An exposed proline near the start of a helix marks the site on this target, an HTH arsR-type domain-containing protein. Serine, histidine and arginine follow along the helix, with a pair of strands alongside.

Target sequence: MALTEGPLDLDRAGRLAGTFKALGDPVRLRLLSMIASAADGEICVCDLTEAFSLTGPTISHHLRILREAGLVHGTRRGTWVYYRALPAELTRLAGVLVADRAALTPA

Starting minibinder, 93 residues: GGKRVKLPEEKAEKILEEILEYLAEINGIEEEEVDVHLFNDESSITLVPATELDFDPEDIAEIFEKHGLKVEEKVEPFPEFNAAYVEYLVYEQ

Modelled complex:
């Protein structure tokens, strides 16, 4: 439901705000970009950690925030966790912001 | 006291399986619900729960000792995330 289709109720506004807050961080945006653009559709936490000058624990907490926001999913394989983006949630968020042009265009 | 060692991958996998089983049991959840990352660069394990997990770092240290490893436990505060994590420094016996 786009913002231009009607006022959000408090519960929905709270959930959307939480998801946008999860994206409102440069490290998390870069992590999500790397995961969403991974050539094999998923990427190991080891490769994500290597791409930053941050500690493994720091990367893990950023990934937890993305996972709790419903933006990524982790699958354990051996000692490693592989992450993939959840395109349905990303599409839903884009739809919230992609308003009907007629509703936003002045008369 | 001893020399720090990088945990061999096969032993790391076995130890992680036992840690996941322990965490699942004491929290009353399934193993796939236990969100734990293992970082084996300096023999550290990061525990990143989806929700708060109950655990005793000494119980986890005993799992390492069962596999012939001597470990030092460090509970590291992570105040910017209102959280903590546990690092296990691994030594030769």
């Amino acid at each position: 439901m786009a913002l231009t289709e009607g006022p959000l109720d408090l519960d929905r506004a709270g959930r959307l705000a939480g998801t946008f807050k999860a994206l409102g961080d440069p490290v998390r945006l870069r992590l999500l970009s790397m995961i969403a653009s991974a050539a094999d559709g998923e990427i190991c936490v080891c490769d994500l950690t290597e791409a930053f000058s941050l500690t493994g624990p720091t990367i893990s907490h950023h990934l937890r925030i993305l996972r709790e926001a419903g933006l990524v999913h982790g699958t354990r394989r051996g000692t490693w966790v592989y992450y993939r983006a959840l395109p349905a949630e990303l599409t839903r968020l884009a739809g919230v912001l992609v308003a009907d042009r007629a509703a936003l265009t002045p008369a | 006291g001893g020399k720090r060692v990088k945990l061999p991958e096969e032993k790391a996998e076995k130890i992680l399986e036992e840690i996941l089983e322990y965490l699942a049991e004491i929290n009353g959840i399934e193993e796939e619900e236990v969100d734990v990352h293992l970082f084996n660069d300096e023999s550290s394990i990061t525990l990143v729960p989806a929700t708060e997990l109950d655990f005793d770092p000494e119980d986890i240290a005993e799992i390492f000792e069962k596999h012939g490893l001597k470990v030092e436990e460090k509970v590291e505060p992570f105040p910017e995330f209102n959280a903590a994590y546990v690092e296990y420094l691994v030594y030769e016996q």

All structures and effects on binding are computed estimates, untested by experiment.

Initially, the binder's His37 and Phe39 lie around target Ser60, its Phe78 and Tyr85 cover target Pro57, and its first helix meets target Arg76 and Thr79. Each mutant alters the working design, the best binder so far, and is compared with it.

Following Leu16 to Tyr and Tyr85 to Val, the binder is predicted to bind more weakly. Leu16 originally rests against target Arg76 and Thr79, and Tyr85 against target Pro57. The mutant cannot be placed reliably, so crowding at the helix and lost cover over the proline are only inferences.

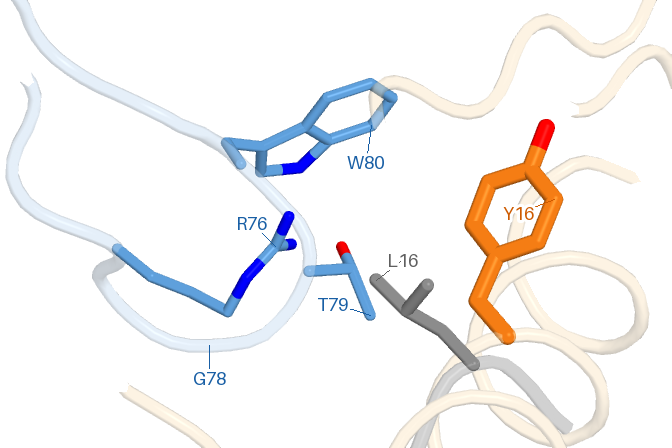
Leu16 to Tyr, with the old side chain gray, the new one orange, and target Arg76, Gly78, Thr79 and Trp80 blue. The close-ups each come from a single predicted structure, whose polar contacts are dashed; only those that persist from model to model count as bonds in the text.

Under Leu20 to Phe and Phe81 to Val, the modeled interface probably becomes weaker. Helical Leu20 contacts target Arg76, while loop residue Phe81 meets target His61 and His62. Valine may be too short to reach those histidines, although no dependable structure confirms this.

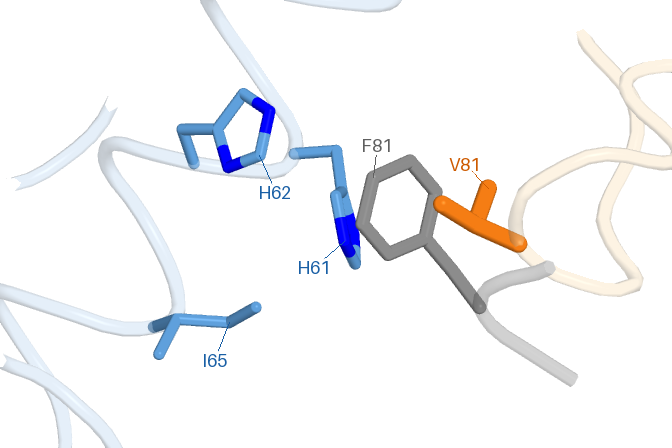
Phe81 to Val, beside target His61, His62 and Ile65.

With His37 to Trp and Phe39 to Leu, both in the first strand, predicted affinity falls. His37 hydrogen-bonds to target Ser60 and Tyr83, an arrangement that bulkier tryptophan is unlikely to reproduce. The mutant's placement is uncertain, and either change could be responsible.

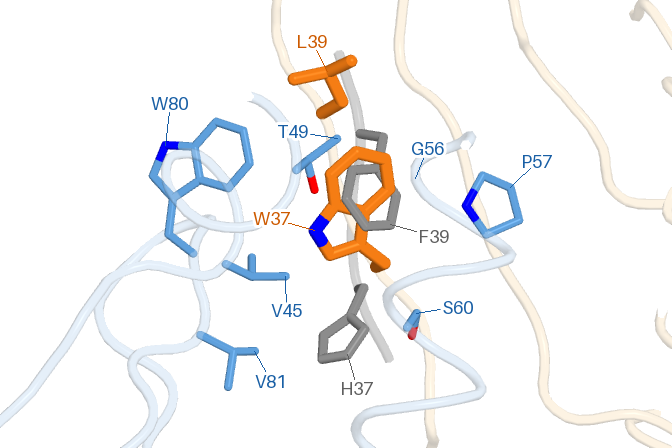
His37 to Trp and Phe39 to Leu, near target Val45, Gly56, Ser60 and Val81.

If Phe39 to Leu is tested with Ala84 to Gln, it is expected to come out behind the working design. Ala84 has no stable target contact, whereas Phe39 lies against target Val45, Gly56 and Ser60. Leucine may cover that surface less well than a flat ring, though the new contacts are unresolved.

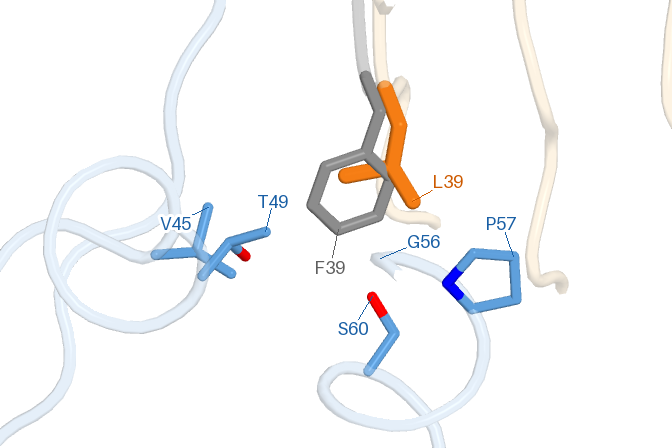
Phe39 to Leu, among target Val45, Thr49, Gly56 and Ser60.

Following Phe39 to Met and Val48 to Asn, predicted binding is far weaker. Both original strand residues touch target Ser60. No reliable complex emerges, but exchanging a rigid ring and a nonpolar neighbor for flexible and polar side chains plausibly loosens this patch.

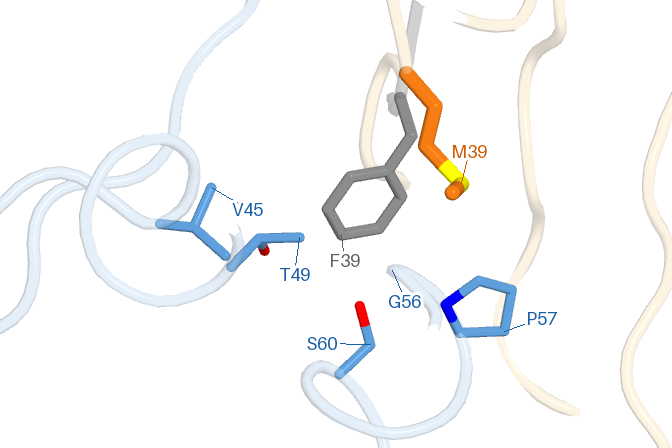
Phe39 to Met, superimposed on the earlier pose, with target Val45, Gly56 and Ser60.

Under Phe39 to Asn and Ala50 to Asp, the computed interface becomes weaker. Ala50, in the second strand, only grazes target Arg64, Arg67 and Glu68, a mixed-charge setting for aspartate. The new geometry is uncertain, but any attraction to the arginines apparently fails to offset losing the ring.

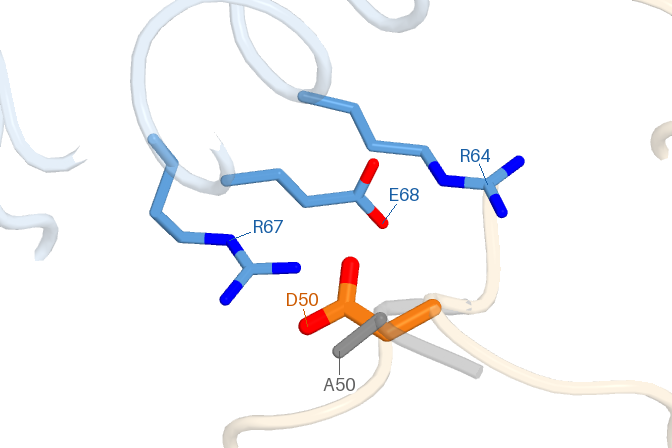
Ala50 to Asp, superimposed on the earlier pose, with target Arg64, Arg67 and Glu68.

With Glu52 to Asp and Phe81 to Tyr, predicted affinity rises, and this mutant becomes the working design. Loop position 52 makes no lasting contact in either form. Tyr81 keeps contact with target His61 but loses His62. A hydroxyl-bearing ring may suit this polar edge, though the contacts do not explain the gain.

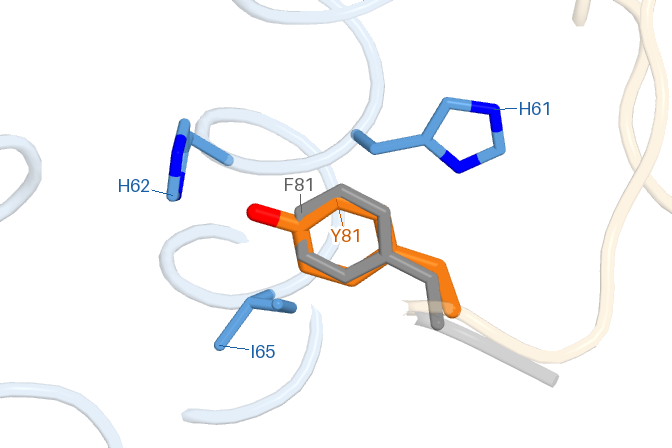
Phe81 to Tyr, beside target His61, His62 and Ile65.

A mutant carrying Asn40 to Gln and Pro49 to Leu is expected to trail the working design. In the binder's strands, Gln40 now brushes target Trp80, while Leu49 loses proline's marginal contact with target Arg64. Binder Asp52 gains a salt bridge to that arginine, so the contacts offer no clear reason for the decline.

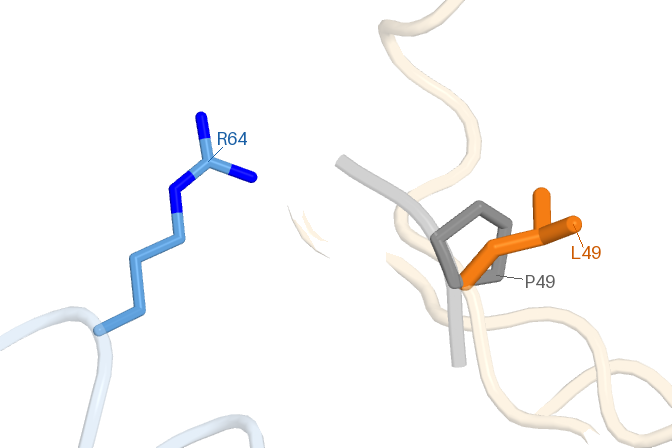
Pro49 to Leu, near target Arg64.

Following Leu38 to Gln and Tyr81 to Gln, the binder is predicted to bind far more weakly. Strand position 38 goes from glancing contacts to a hydrogen bond with target Arg76. Gln81 retains target His61 and hydrogen-bonds to target Arg64. Because exposed hydrogen bonds compete with water, these may not repay the loss of nonpolar surface.

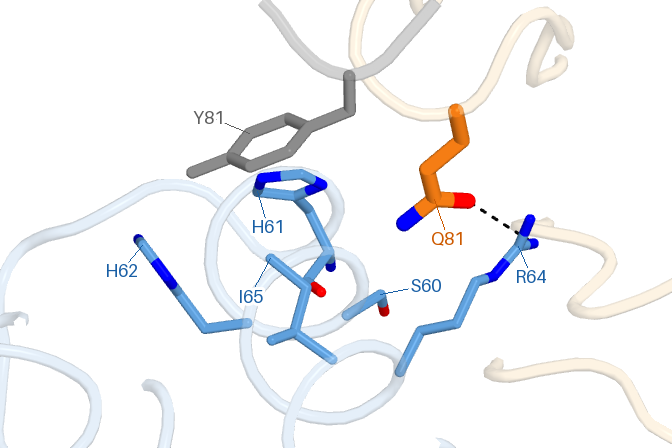
Tyr81 to Gln, beside target His61, Arg64 and Ile65.

Under His37 to Ser and Phe78 to Arg, the modeled interface becomes far weaker, with no trustworthy placement. Serine probably cannot fill histidine's space among target Val45, Ser60, Leu63, Val81 and Tyr83. Arginine, meanwhile, puts a flexible, charged chain where a ring covered target Pro57, Thr58 and His61.

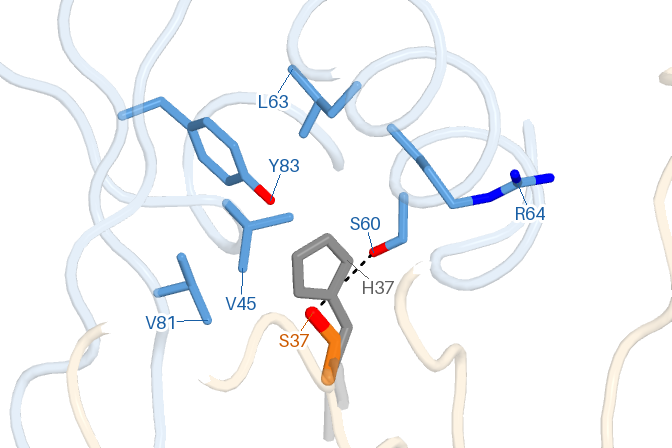
His37 to Ser, among target Ser60, Leu63, Val81 and Tyr83.

With Glu31 to Ala and His37 to Glu, computed affinity falls. Loop position 31 loses a faint contact with target Arg76. Glu37 preserves the hydrogen bond to target Tyr83 but loses the one to Ser60, along with packing against target Val45 and Leu63. This suggests that histidine's shape matters alongside its polarity.

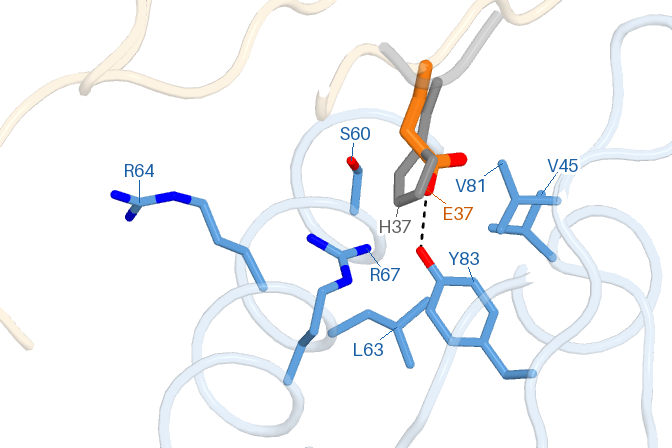
His37 to Glu, among target Val45, Ser60, Leu63 and Tyr83.

If Leu16 to Val and Tyr85 to Arg are tested together, they are expected to land far behind the working design. Valine may not reach target Thr79 and Trp80 as leucine does, and arginine lacks tyrosine's ring to lay over target Pro57. Without a dependable pose, both explanations remain tentative.

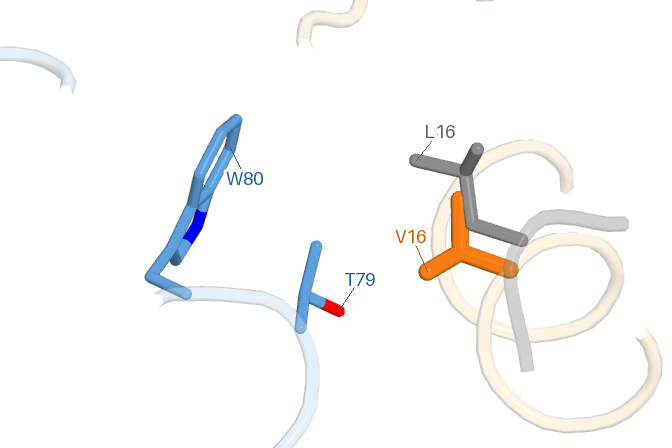
Leu16 to Val, near target Thr79 and Trp80.

Following Ile26 to Glu and Ile45 to Ala, predicted binding is stronger, and both changes are carried forward. Neither position, in the first helix and second strand respectively, steadily touches the target before or after. The binder shifts, however: its Phe39 trades target Thr49 for Pro57 and Ser60, and its Glu13 meets target Thr79. The benefit is presumably indirect.

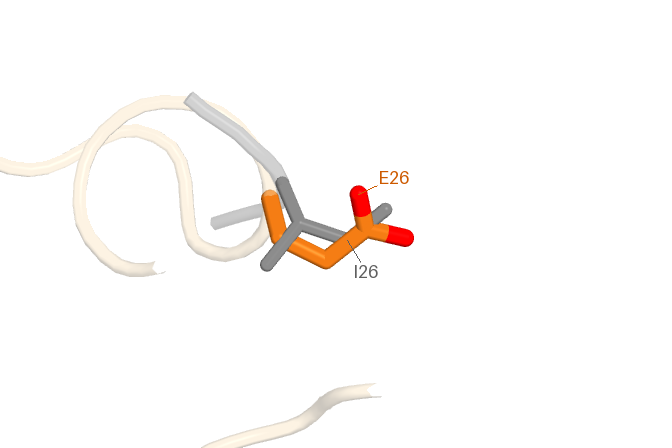
Ile26 to Glu, with the old binder superimposed on the new pose and no target residue close enough to draw.

Under Leu38 to Phe and Glu87 to Tyr, the modeled interface becomes neither clearly stronger nor weaker, and the changes are not kept. Position 38 still skims target Thr79 and Trp80, and position 87, in the fourth strand, still meets target Pro57. Gains and losses elsewhere may cancel.

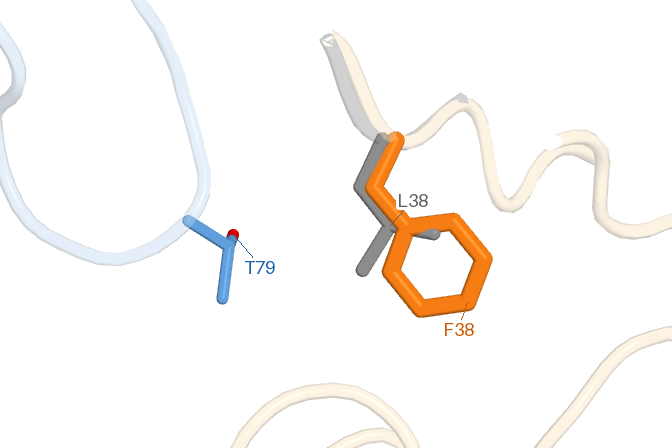
Leu38 to Phe, near target Thr79.

With Pro49 to Leu and Tyr88 to Phe, predicted affinity rises sharply, giving a new working design. Neither strand position holds a target contact in either form. Elsewhere, binder Glu33 gains a backbone hydrogen bond to target Arg76 and binder Val34 settles against target Gly74 and Val81, while binder His37 loses its hydrogen bond to target Ser60. Internal repacking may be responsible. Since Leu49 also appeared in a poorer mutant, its partner change or background probably matters.

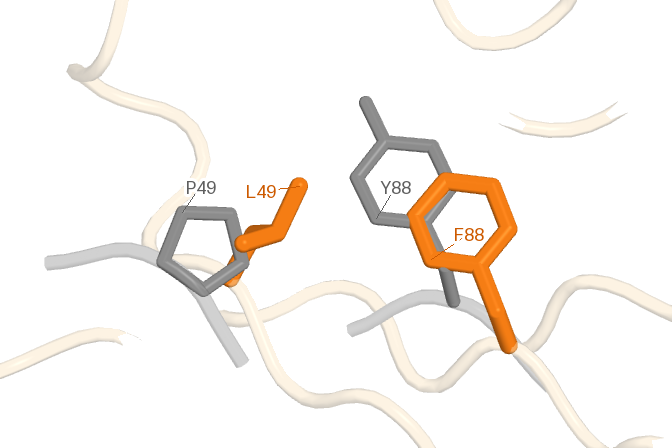
Pro49 to Leu and Tyr88 to Phe, with no target residue close enough to draw.

A mutant with Phe39 to Tyr and Glu76 to Trp is expected to fall far behind the working design. Tyr39 hydrogen-bonds to target Ser60 and the Gly56 backbone but gives up phenylalanine's packing against target Val45, Ile59 and Trp80. The hydroxyl may draw the ring away from these nonpolar partners. In the third strand, Trp76 also loses glutamate's contact with target Pro57.

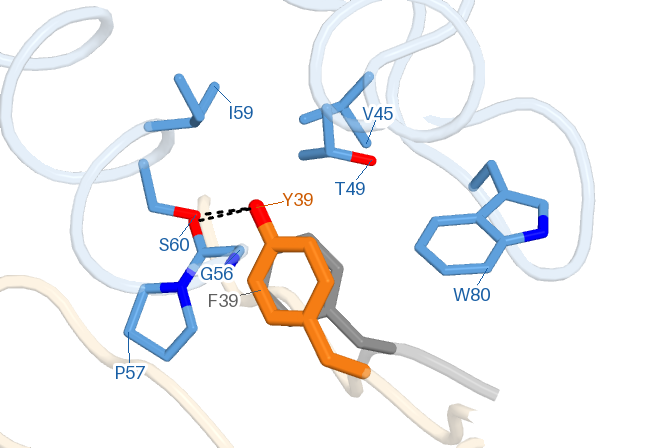
Phe39 to Tyr, among target Val45, Gly56, Ile59, Ser60 and Trp80.

Following Glu33 to Gln and Glu87 to Asn, the binder is predicted to bind far more weakly. Asn87 still meets target Pro57, but binder loop residues 33 and 34 lose backbone hydrogen bonds to target Arg76 and Tyr83, respectively. Removing negative charge may also reduce attraction to this arginine-rich site.

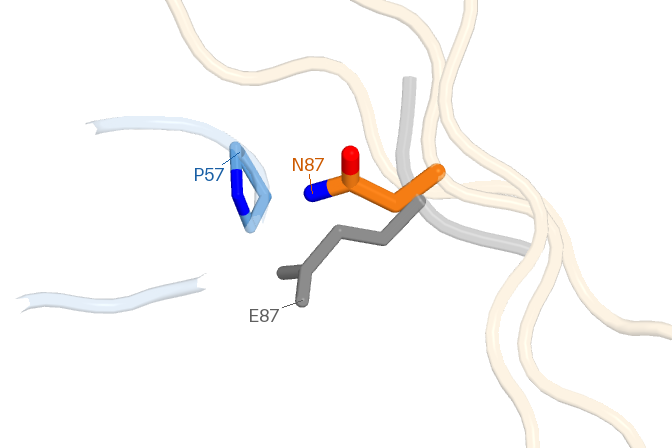
Glu87 to Asn, beside target Pro57.

Under Glu31 to Pro and Tyr91 to Leu, the computed interface stays about as strong, and the working design stands. Position 31 loses a marginal contact with target Arg67, and strand position 91 has no stable contact either way. Binder Glu33 and Val34 also release target Arg76, Gly74 and Val81, suggesting that those contacts alone do not explain the earlier large gain.

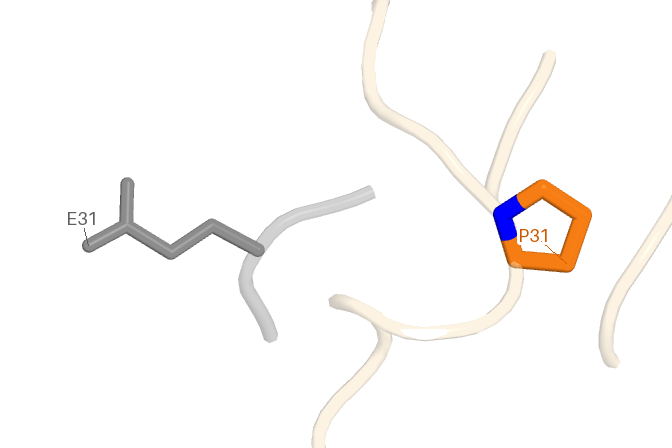
Glu31 to Pro, with the old binder superimposed on the new pose and no target residue close enough to draw.

The best design overall combines Ile26 to Glu, Ile45 to Ala, Pro49 to Leu, Glu52 to Asp, Phe81 to Tyr and Tyr88 to Phe. It is predicted to bind far better than the start, with a confidently modeled interface.

Final sequence: GGKRVKLPEEKAEKILEEILEYLAEENGIEEEEVDVHLFNDESSATLVLATDLDFDPEDIAEIFEKHGLKVEEKVEPFPEYNAAYVEFLVYEQ

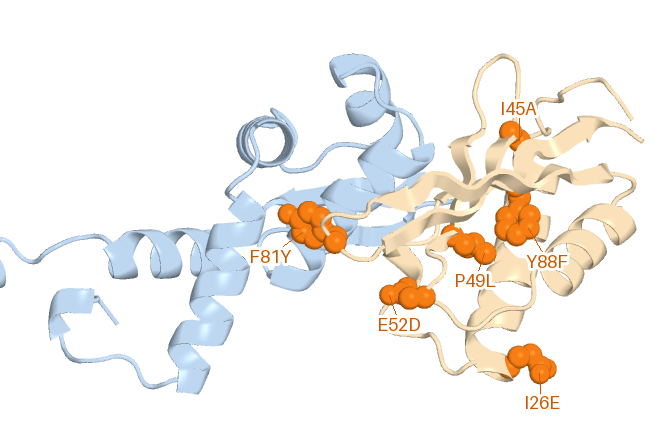
The final complex, with the target pale blue, the binder pale orange and side chains that differ from the start as orange spheres.

Because changes come in pairs, preferences at single positions are inferred. At the center, the predictions favor histidine at binder position 37, packed against target Val81 and hydrogen-bonded to Tyr83, and phenylalanine at 39, among target Val45, Ile59 and Trp80. They favor aromatic rings at binder positions 78, 81 and 85 along the target helix bearing Pro57 and His61, with Tyr81 also hydrogen-bonding to target Arg28. Around these, binder Leu16 and Leu20 rest on target Arg76, the loop backbone bonds to the target's strands, and binder Asp35 and Asp52 form salt bridges with target Arg64.

The predictions disfavor replacing His37 or Phe39, even with other aromatics, and trading the remaining interface rings for small or flexible polar side chains, even when hydrogen bonds are gained. They favor keeping this core while adjusting supporting positions that make little direct contact with the target.